Biochemist: What is the target, and where does the binder sit?

Structural biologist: It is an AMP-binding protein from Paraburkholderia sediminicola, possibly just one domain. A nanobody is modelled against a mostly helical surface bordered by loops. Every structure and outcome here is computed rather than measured.

Biochemist: The target sequence is: RVALPFEPVTVSIEAQARVRPDAIAVCCEGESLTYAQLDAWSNRIAHRLVALGVQRDERVGVSLERSCALAAALLGVLKAGGAYVPLDPSYPAGRLSAMIADAGVQRVVLQEPDPVFDGCEPV

The starting nanobody, our initial reference, is: EVQLVESGGGLVQTGGSLRLSCTASGSTFRFLIMGWYRQVPGTQYELVAGISLFDNTDYEDSVKGRFTISRDNAKNTLYLQMNSLKPEDTGMYYCAGYSSASRSTSWGQGTQVTVSS

Computed backbone of the complex, before any changes:
Amino acid sequence: RVALPFEPVTVSIEAQARVRPDAIAVCCEGESLTYAQLDAWSNRIAHRLVALGVQRDERVGVSLERSCALAAALLGVLKAGGAYVPLDPSYPAGRLSAMIADAGVQRVVLQEPDPVFDGCEPV
Amino acid sequence: EVQLVESGGGLVQTGGSLRLSCTASGSTFRFLIMGWYRQVPGTQYELVAGISLFDNTDYEDSVKGRFTISRDNAKNTLYLQMNSLKPEDTGMYYCAGYSSASRSTSWGQGTQVTVSS
């Protein structure tokens, strides 16, 4: 899969949600989302980020295990104009803290609370 | 680029209704993902209701069944019908629209809604 320089992945996925809403967009370990479901979930995340005041190109951490939720969160961050920073929850806390500091992450999409992110606003 | 202007706010008694409007200019309205937000004292904005490009809606729990978001692409206008208003609905209401293509968000200047006891 190769994206053209002029067509963001968010635009491509939105177009597929219009044309083929019931087609499967993402699969992960026995779960799946159609394009309609992915669009709806990612829009909900994007609405929340907009409410929090996410700035254009702001680094937003995403600390979720591999799942359909991860796909929706990454797309939601992009839709809101942010730039996601993957923060694998299996990494040691020291590594995560360094990544947060180096990228300037102020907001993190979390599945469960974790003290390593206490300095960040949860999404 | 996109400019959004809210209207329809005002003073209303508990149990009353208001219809907020948000009119867009200078852009292609039908490609915006849009929502109504309100400013809660001491915090930033909270989503009240959102609407997708395919008219899928999302509502804050406290307004479900009372508020309805809709839009009219021919008039470049987003609406929020607010029924059964309560004093806790009082606040400044803003519309916002964003496009993933432009990766930017536009906000209106807000319209005040005040619900008296």
């Amino acid at each position: 899969r190769v994206a053209l320089p002029f067509e963001p992945v968010t635009v491509s996925i939105e177009a597929q949600a219009r044309v083929r809403p019931d087609a499967i967009a993402v699969c992960c370990e026995g779960e799946s989302l159609t394009y309609a479901q992915l669009d709806a979930w990612s829009n909900r995340i994007a609405h929340r980020l907009v409410a929090l005041g996410v700035q254009r190109d702001e680094r937003v951490g995403v600390s979720l295990e591999r799942s359909c939720a991860l796909a929706a969160a990454l797309l939601g961050v992009l839709k809101a104009g942010g730039a996601y920073v993957p923060l694998d929850p299996s990494y040691p806390a020291g590594r995560l803290s360094a990544m947060i500091a180096d990228a300037g992450v102020q907001r993190v999409v979390l599945q469960e609370p974790d003290p390593v992110f206490d300095g960040c606003e949860p999404v | 680029e996109v400019q959004l202007v809210e209207s329809g706010g005002g003073l209303v008694q508990t149990g009353g209704s208001l219809r907020l409007s948000c009119t867009a200019s200078g852009s292609t309205f039908r490609f915006l993902i849009m929502g109504w937000y309100r400013q809660v004292p001491g915090t930033q904005y909270e989503l009240v209701a959102g609407i997708s490009l395919f008219d899928n809606t999302d509502y804050e729990d406290s307004v479900k069944g009372r508020f309805t978001i809709s839009r009219d692409n021919a008039k470049n206008t987003l609406y929020l019908q607010m029924n059964s208003l309560k004093p806790e609905d009082t606040g400044m209401y803003y519309c916002a629209g964003y496009s993933s293509a432009s990766r930017s968000t536009s906000w209106g200047q807000g319209t005040q809604v005040t619900v008296s006891s």

Numbering runs sequentially along each chain. What about I51R with S52R, where CDR2 grazes the target's H47 and N43?

Structural biologist: That variant is expected to hurt badly, leaving no reliable pose. Two long, positive side chains may fit poorly near the target's R44.

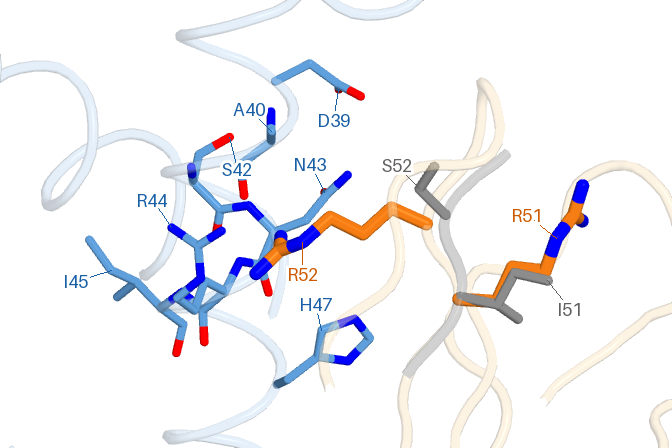
I51R and S52R overlaid on the reference pose near target N43, R44 and H47, with old side chains gray, new ones orange and target residues blue. These views use one predicted model apiece and draw its polar contacts as dashes; the discussion ignores those that don't recur across predictions.

Biochemist: And I33T with G50E? I33, in CDR1, brushes target E14, N43 and H47, while G50, in CDR2, skims H47.

Structural biologist: They are expected to hurt severely, and the placement becomes uncertain. Glutamate may need room that glycine never did.

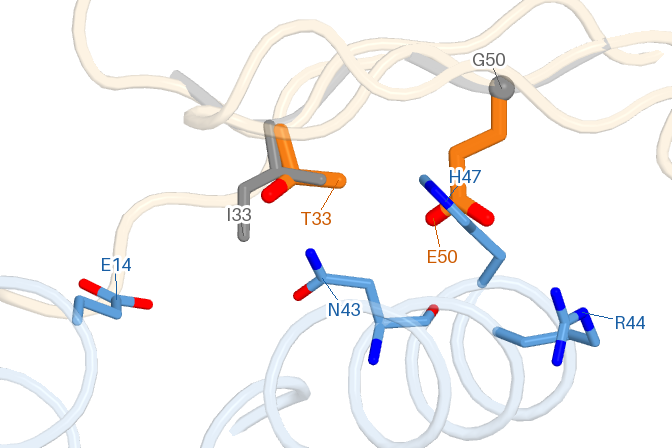
I33T and G50E overlaid on the reference pose near target E14, N43 and H47.

Biochemist: D58A with S100I? CDR2's D58 rests against target R44. CDR3's S100 meets target T10 and K79 and hydrogen-bonds to E14.

Structural biologist: Expect these to hurt greatly. No convincing complex emerges, perhaps because the acid beside target R44 is gone, though isoleucine could also be responsible.

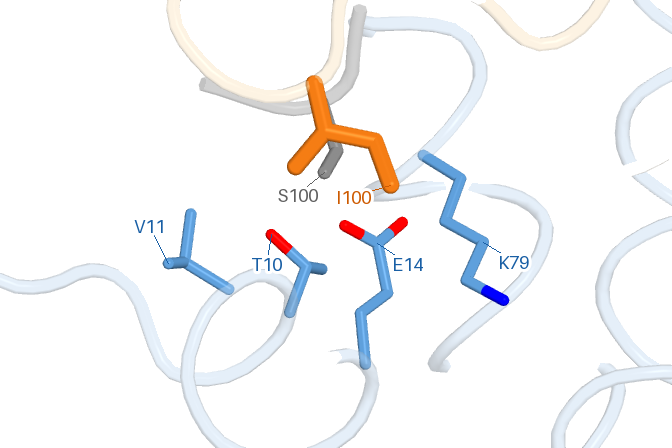
S100I overlaid on the reference pose near target T10, V11, E14 and K79.

Biochemist: What of I51A with F54D? I51 grazes target H47, and CDR2's F54 lies against target A17 and R18.

Structural biologist: The pair is expected to hurt, with no dependable pose. Aspartate might be repelled by the target's E14.

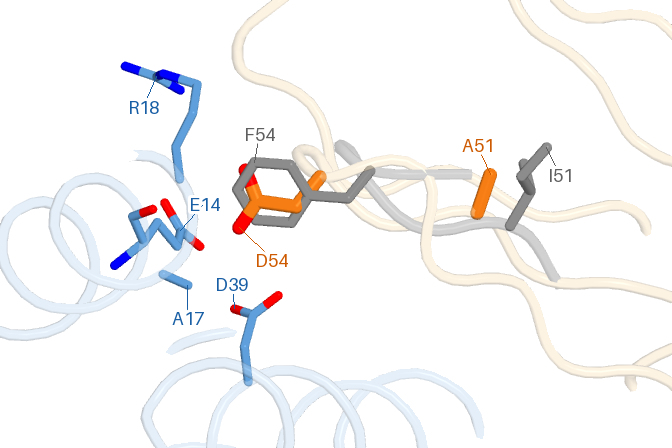
F54D and I51A near target E14, A17 and R18.

Biochemist: N56F with A101P? N56, in CDR2, has no consistent partner, and A101, in CDR3, just reaches target V11.

Structural biologist: These are expected to hurt, and the pose is unresolved. Such sparse contacts don't explain it, although proline could restrict the loop.

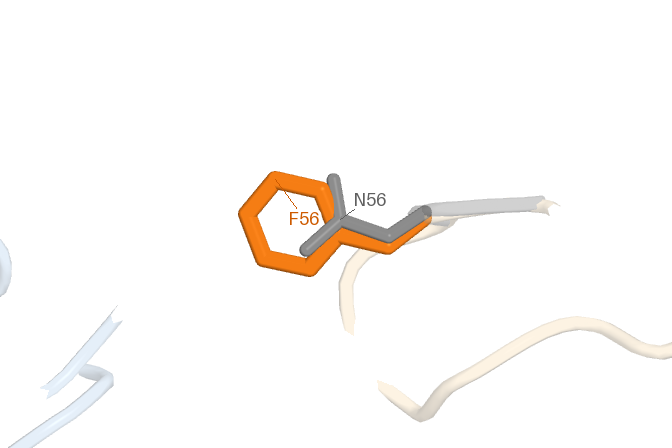
N56F overlaid on the reference pose, with no target residue close enough to draw.

Biochemist: S52T with R103S? S52 brushes target N43. CDR3's R103 forms a salt bridge with target D57 and lies against G81, hydrogen-bonding to its backbone.

Structural biologist: This is expected to hurt considerably, with no trustworthy placement. Serine is too short to replace those contacts, but threonine's extra methyl could matter too.

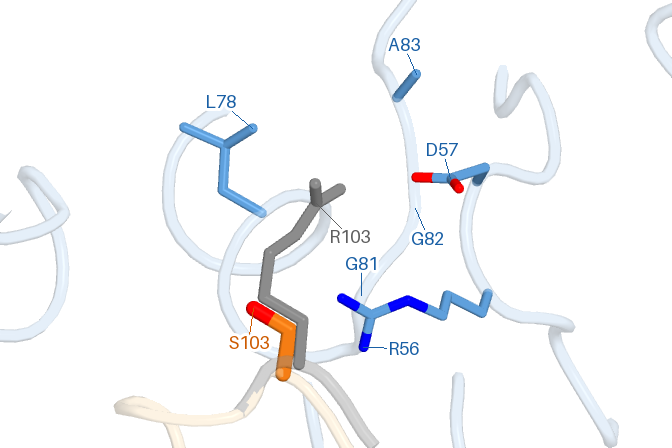
R103S near target R56, D57 and G81.

Biochemist: L53R with S100L? CDR2's L53 leans on target E14, and S100 hydrogen-bonds to that glutamate between T10 and K79.

Structural biologist: Together they are expected to help, and this variant becomes the reference. R53 makes a salt bridge with target E14. L100 gives up the hydrogen bond but nestles among target T10, V11, E14 and K79, while F54 leaves target A17. Charge pairing and fuller nonpolar packing could both contribute.

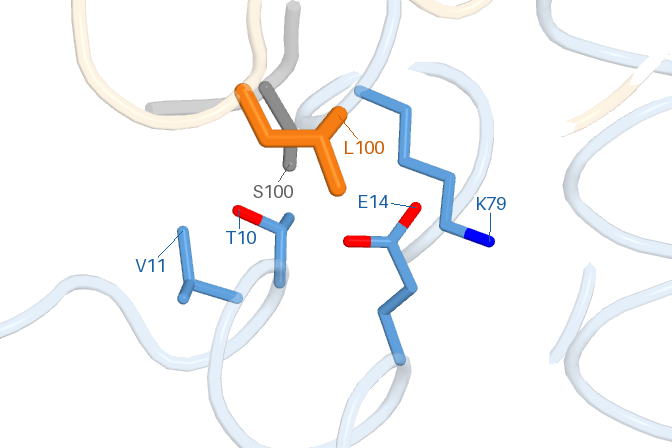
S100L among target T10, V11, E14 and K79.

Biochemist: F54G with Y98L? F54 now touches target E14 and R18. CDR3's Y98 contacts target A46, H47, V50 and K79, with a hydrogen bond to H47.

Structural biologist: This is expected to help, so both mutations join the reference. G54 only skims target R18, and L98 keeps just V50. Meanwhile the binder's I33 settles against target N43 and its framework Y37 against H47, although R53 nears the like-charged target R18. Removing two rings may let neighbouring residues sit closer.

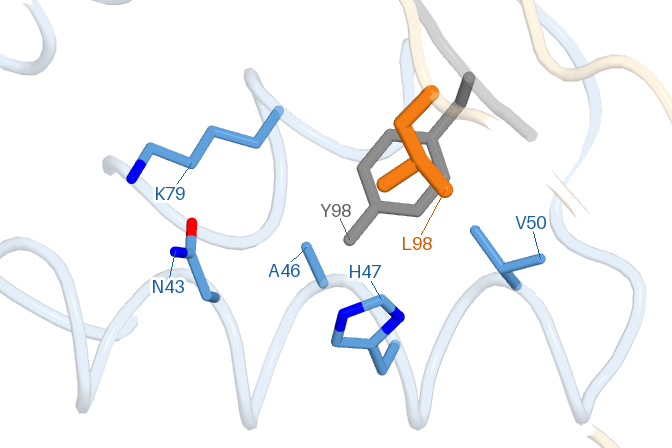
Y98L near target A46, H47, V50 and K79.

Biochemist: G50A with L100F? G50 skims target H47, and L100 sits among target T10, V11, E14 and K79.

Structural biologist: They are expected to hurt substantially. F100 keeps the same neighbours, A50 and L98 press against target H47, and R53 stops packing against target R18. The contacts don't clearly explain it, but crowding is possible.

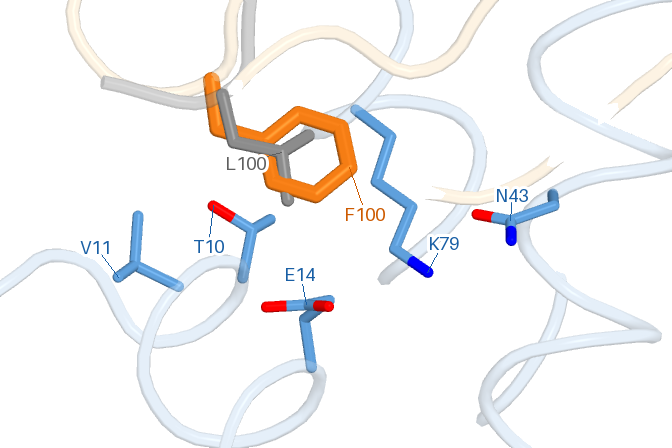
L100F among target T10, V11, E14 and K79.

Biochemist: D58E with R103A? D58 now has a salt bridge to target R44. R103 engages target D57 and G81, close to the positive R56.

Structural biologist: Little change is expected, so the reference stays. E58 touches target R44 without the bridge, A103 makes a backbone hydrogen bond to target R56, and I33 leaves target N43. Relief from charge repulsion may offset the losses. Apparently the bridge to target D57 is dispensable here.

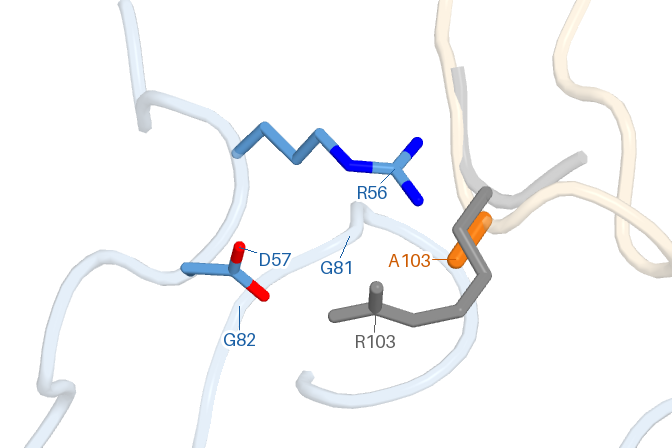
R103A near target R56, D57 and G81.

Biochemist: L98W with R103H? L98 rests on target V50, and R103 reaches target D57 and G81.

Structural biologist: That is expected to hurt sharply. W98 moves to target A80 and G81, and H103 merely brushes target R56. I33 gains target H47 as Y37 loses it, and L100 loses target T10 and V11. Tryptophan's bulk may displace CDR3.

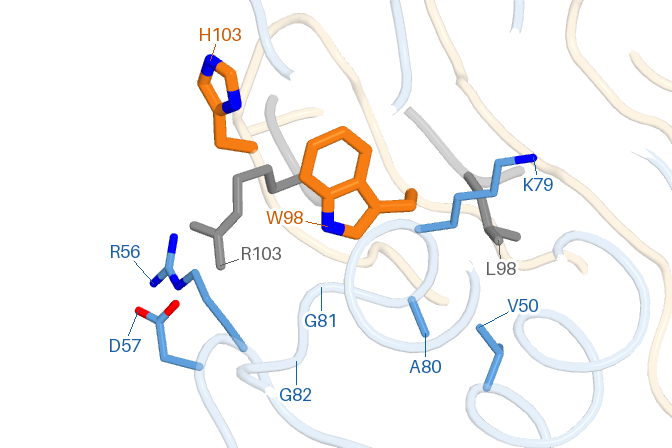
R103H and L98W near target V50, R56, A80 and G81.

Biochemist: G35L with R103K? CDR1's G35 lightly touches target H47, and R103 pairs with target D57.

Structural biologist: Both together are expected to hurt badly, giving no credible pose. Lysine keeps the charge, so I suspect leucine lacks room, though neither is isolated.

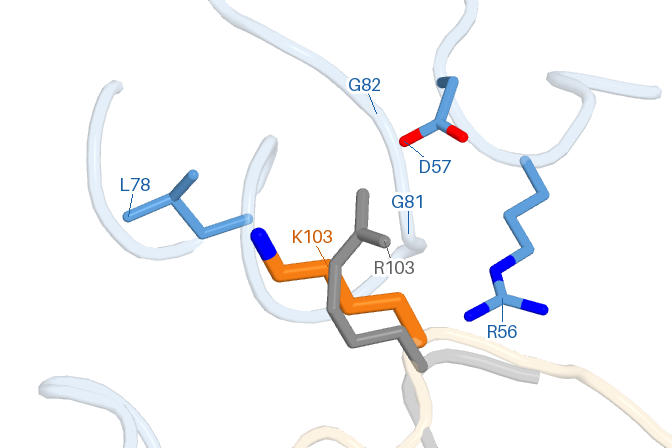
R103K overlaid on the reference pose near target R56, D57 and G81.

Biochemist: A101P with R103F? A101 grazes target V11, and R103 holds target D57 and G81.

Structural biologist: Expect this to hurt a great deal. The pose shifts, with F103 against target P8 and P101 lacking a steady partner. The binder's L32 and I33 find new contacts, but Y37 leaves target H47 and R53 loses its salt bridge. A reshaped CDR3 may move the whole nanobody.

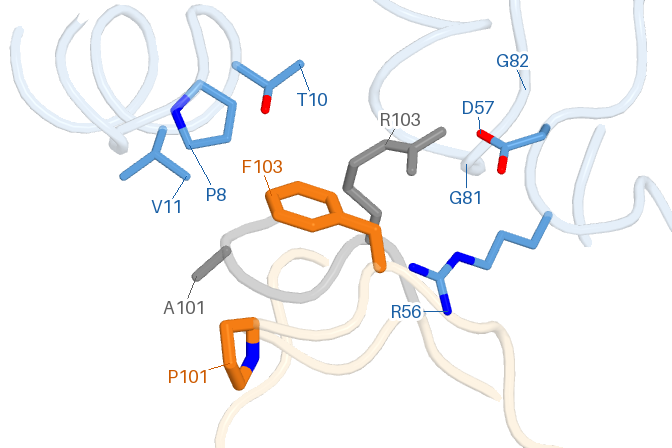
R103F and A101P near target P8, V11 and D57.

Biochemist: D58I with L98G, at the residues facing target R44 and V50?

Structural biologist: They are expected to hurt severely, and no clear placement survives. Losing the acid, the nonpolar cover over target V50, or both could account for it.

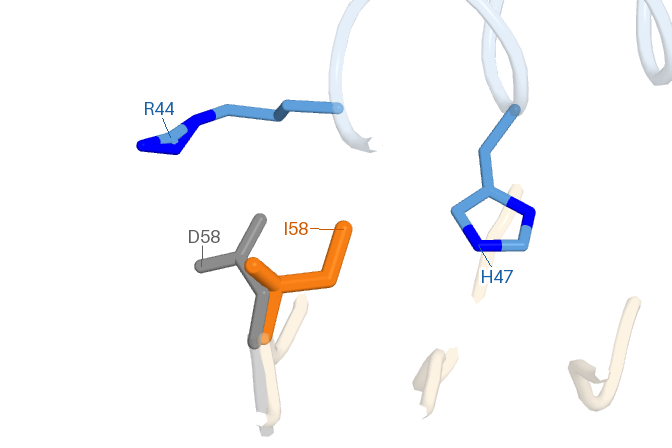
D58I overlaid on the reference pose near target R44 and H47.

Biochemist: L98E with A101I? L98 lies on target V50, and A101 brushes target V11.

Structural biologist: This variant is expected to hurt greatly, with the pose in doubt. A charge probably suits that valine poorly, and isoleucine may crowd the loop.

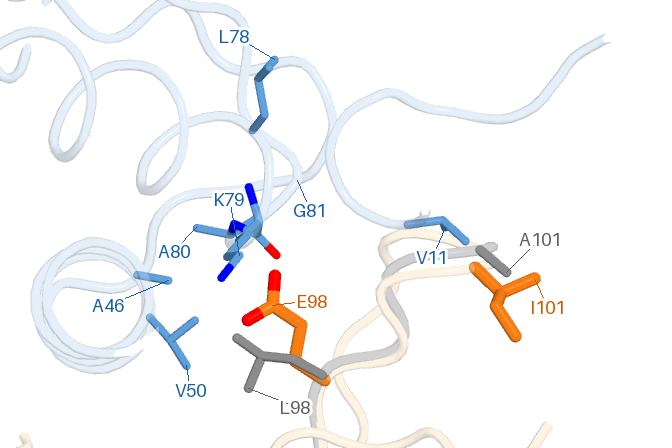
L98E and A101I overlaid on the reference pose near target V11, V50 and K79.

Biochemist: R53W with T105M? R53 pairs with target E14 and lies along R18. CDR3's T105 skims target V50 and A80.

Structural biologist: The combination is expected to hurt considerably. W53 touches target E14, with a backbone hydrogen bond but no salt bridge, and M105 presses on target V50 and A80. L32 and I33 find new partners, while Y37 loses target H47 and L98 loses V50. Methionine may be competing with L98.

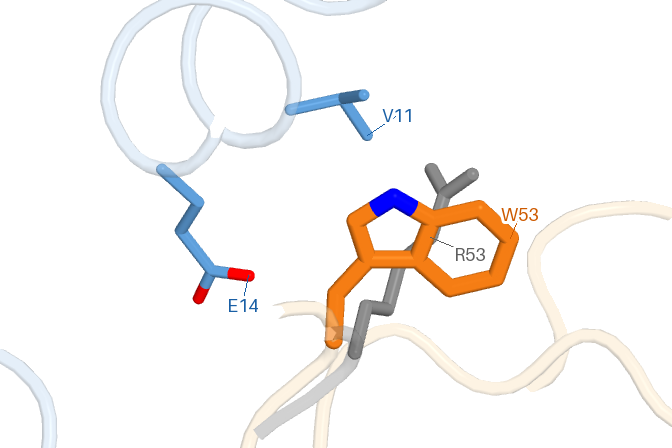
R53W near target V11 and E14, with the old binder overlaid on the new pose.

Biochemist: R53I with L100F? Both original residues touch target E14, R53 through its salt bridge and L100 alongside T10, V11 and K79.

Structural biologist: These are expected to hurt. I53 touches target E14 but cannot pair with its charge, and F100 contacts only target T10 and L78. I33 gains target K79, and L98 gains A46. Both phenylalanine variants fall behind, suggesting leucine fits better, though each carries another mutation.

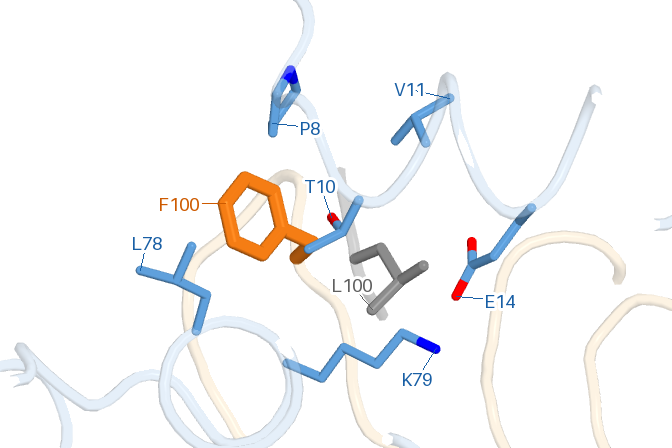
L100F near target T10, V11, L78 and K79.

Biochemist: I33R with R103H? I33 sits against target N43, and R103 engages target D57 and G81.

Structural biologist: They are expected to hurt badly, leaving no believable complex. Arginine may be too long for the space beside target N43, though histidine could share the blame.

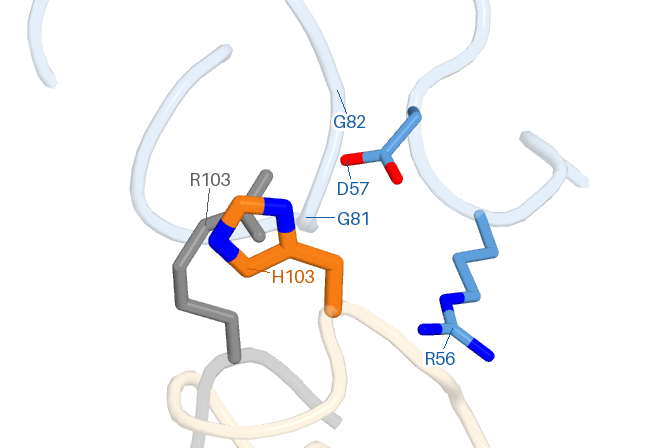
R103H near target R56, D57 and G81.

Biochemist: D58E with L98I? D58 forms its salt bridge with target R44, and L98 rests on target V50.

Structural biologist: This is expected to help, and it becomes the reference. E58 touches target R44 without the bridge, and I98 stays on target V50. The contacts don't explain the gain. Isoleucine's branching may fit better, but neither mutation appears alone.

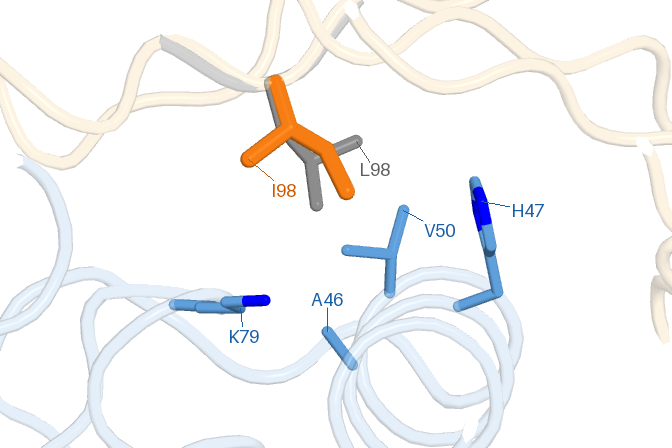
L98I near target A46, H47, V50 and K79.

Biochemist: Which design is best overall?

Structural biologist: That last one, carrying L53R, F54G, D58E, Y98I and S100L. It is predicted to bind far better than the start, with a confidently modelled interface.

Its sequence is: EVQLVESGGGLVQTGGSLRLSCTASGSTFRFLIMGWYRQVPGTQYELVAGISRGDNTEYEDSVKGRFTISRDNAKNTLYLQMNSLKPEDTGMYYCAGISLASRSTSWGQGTQVTVSS

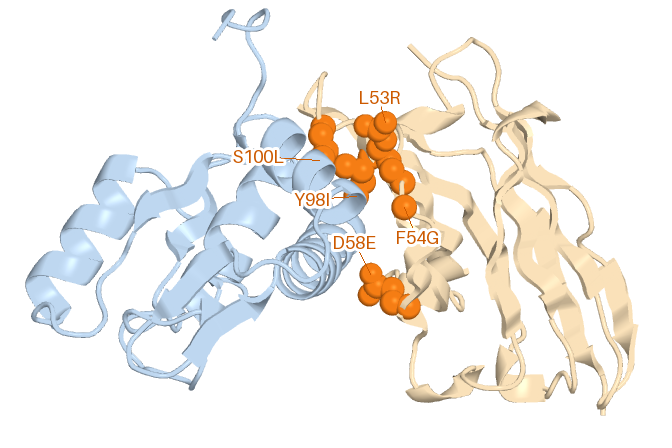
The final complex, with the target pale blue, the binder pale orange and side chains that differ from the start as orange spheres.

Biochemist: So what does this target want from a binder?

Structural biologist: The predictions favor nonpolar cover over the target's H47, V50 and A51, supplied by the framework's Y37, Y45, L47 and W107, along with T105 and a medium aliphatic residue at binder position 98. Y37 also hydrogen-bonds to target H47, and I33 meets target N43. They favor leucine at binder position 100 among target T10, V11, E14 and K79, arginine at 53 against target E14, glycine at 54, and an acid at 58 beside target R44. R103 pairs with target D57, though alanine is tolerated alongside D58E.

Because mutations come in pairs, individual preferences remain inferences. Still, the predictions argue against enlarging binder positions 35, 50 and 52, putting arginine at 33 or proline at 101, using phenylalanine at 100, and placing tryptophan, glycine or glutamate at 98.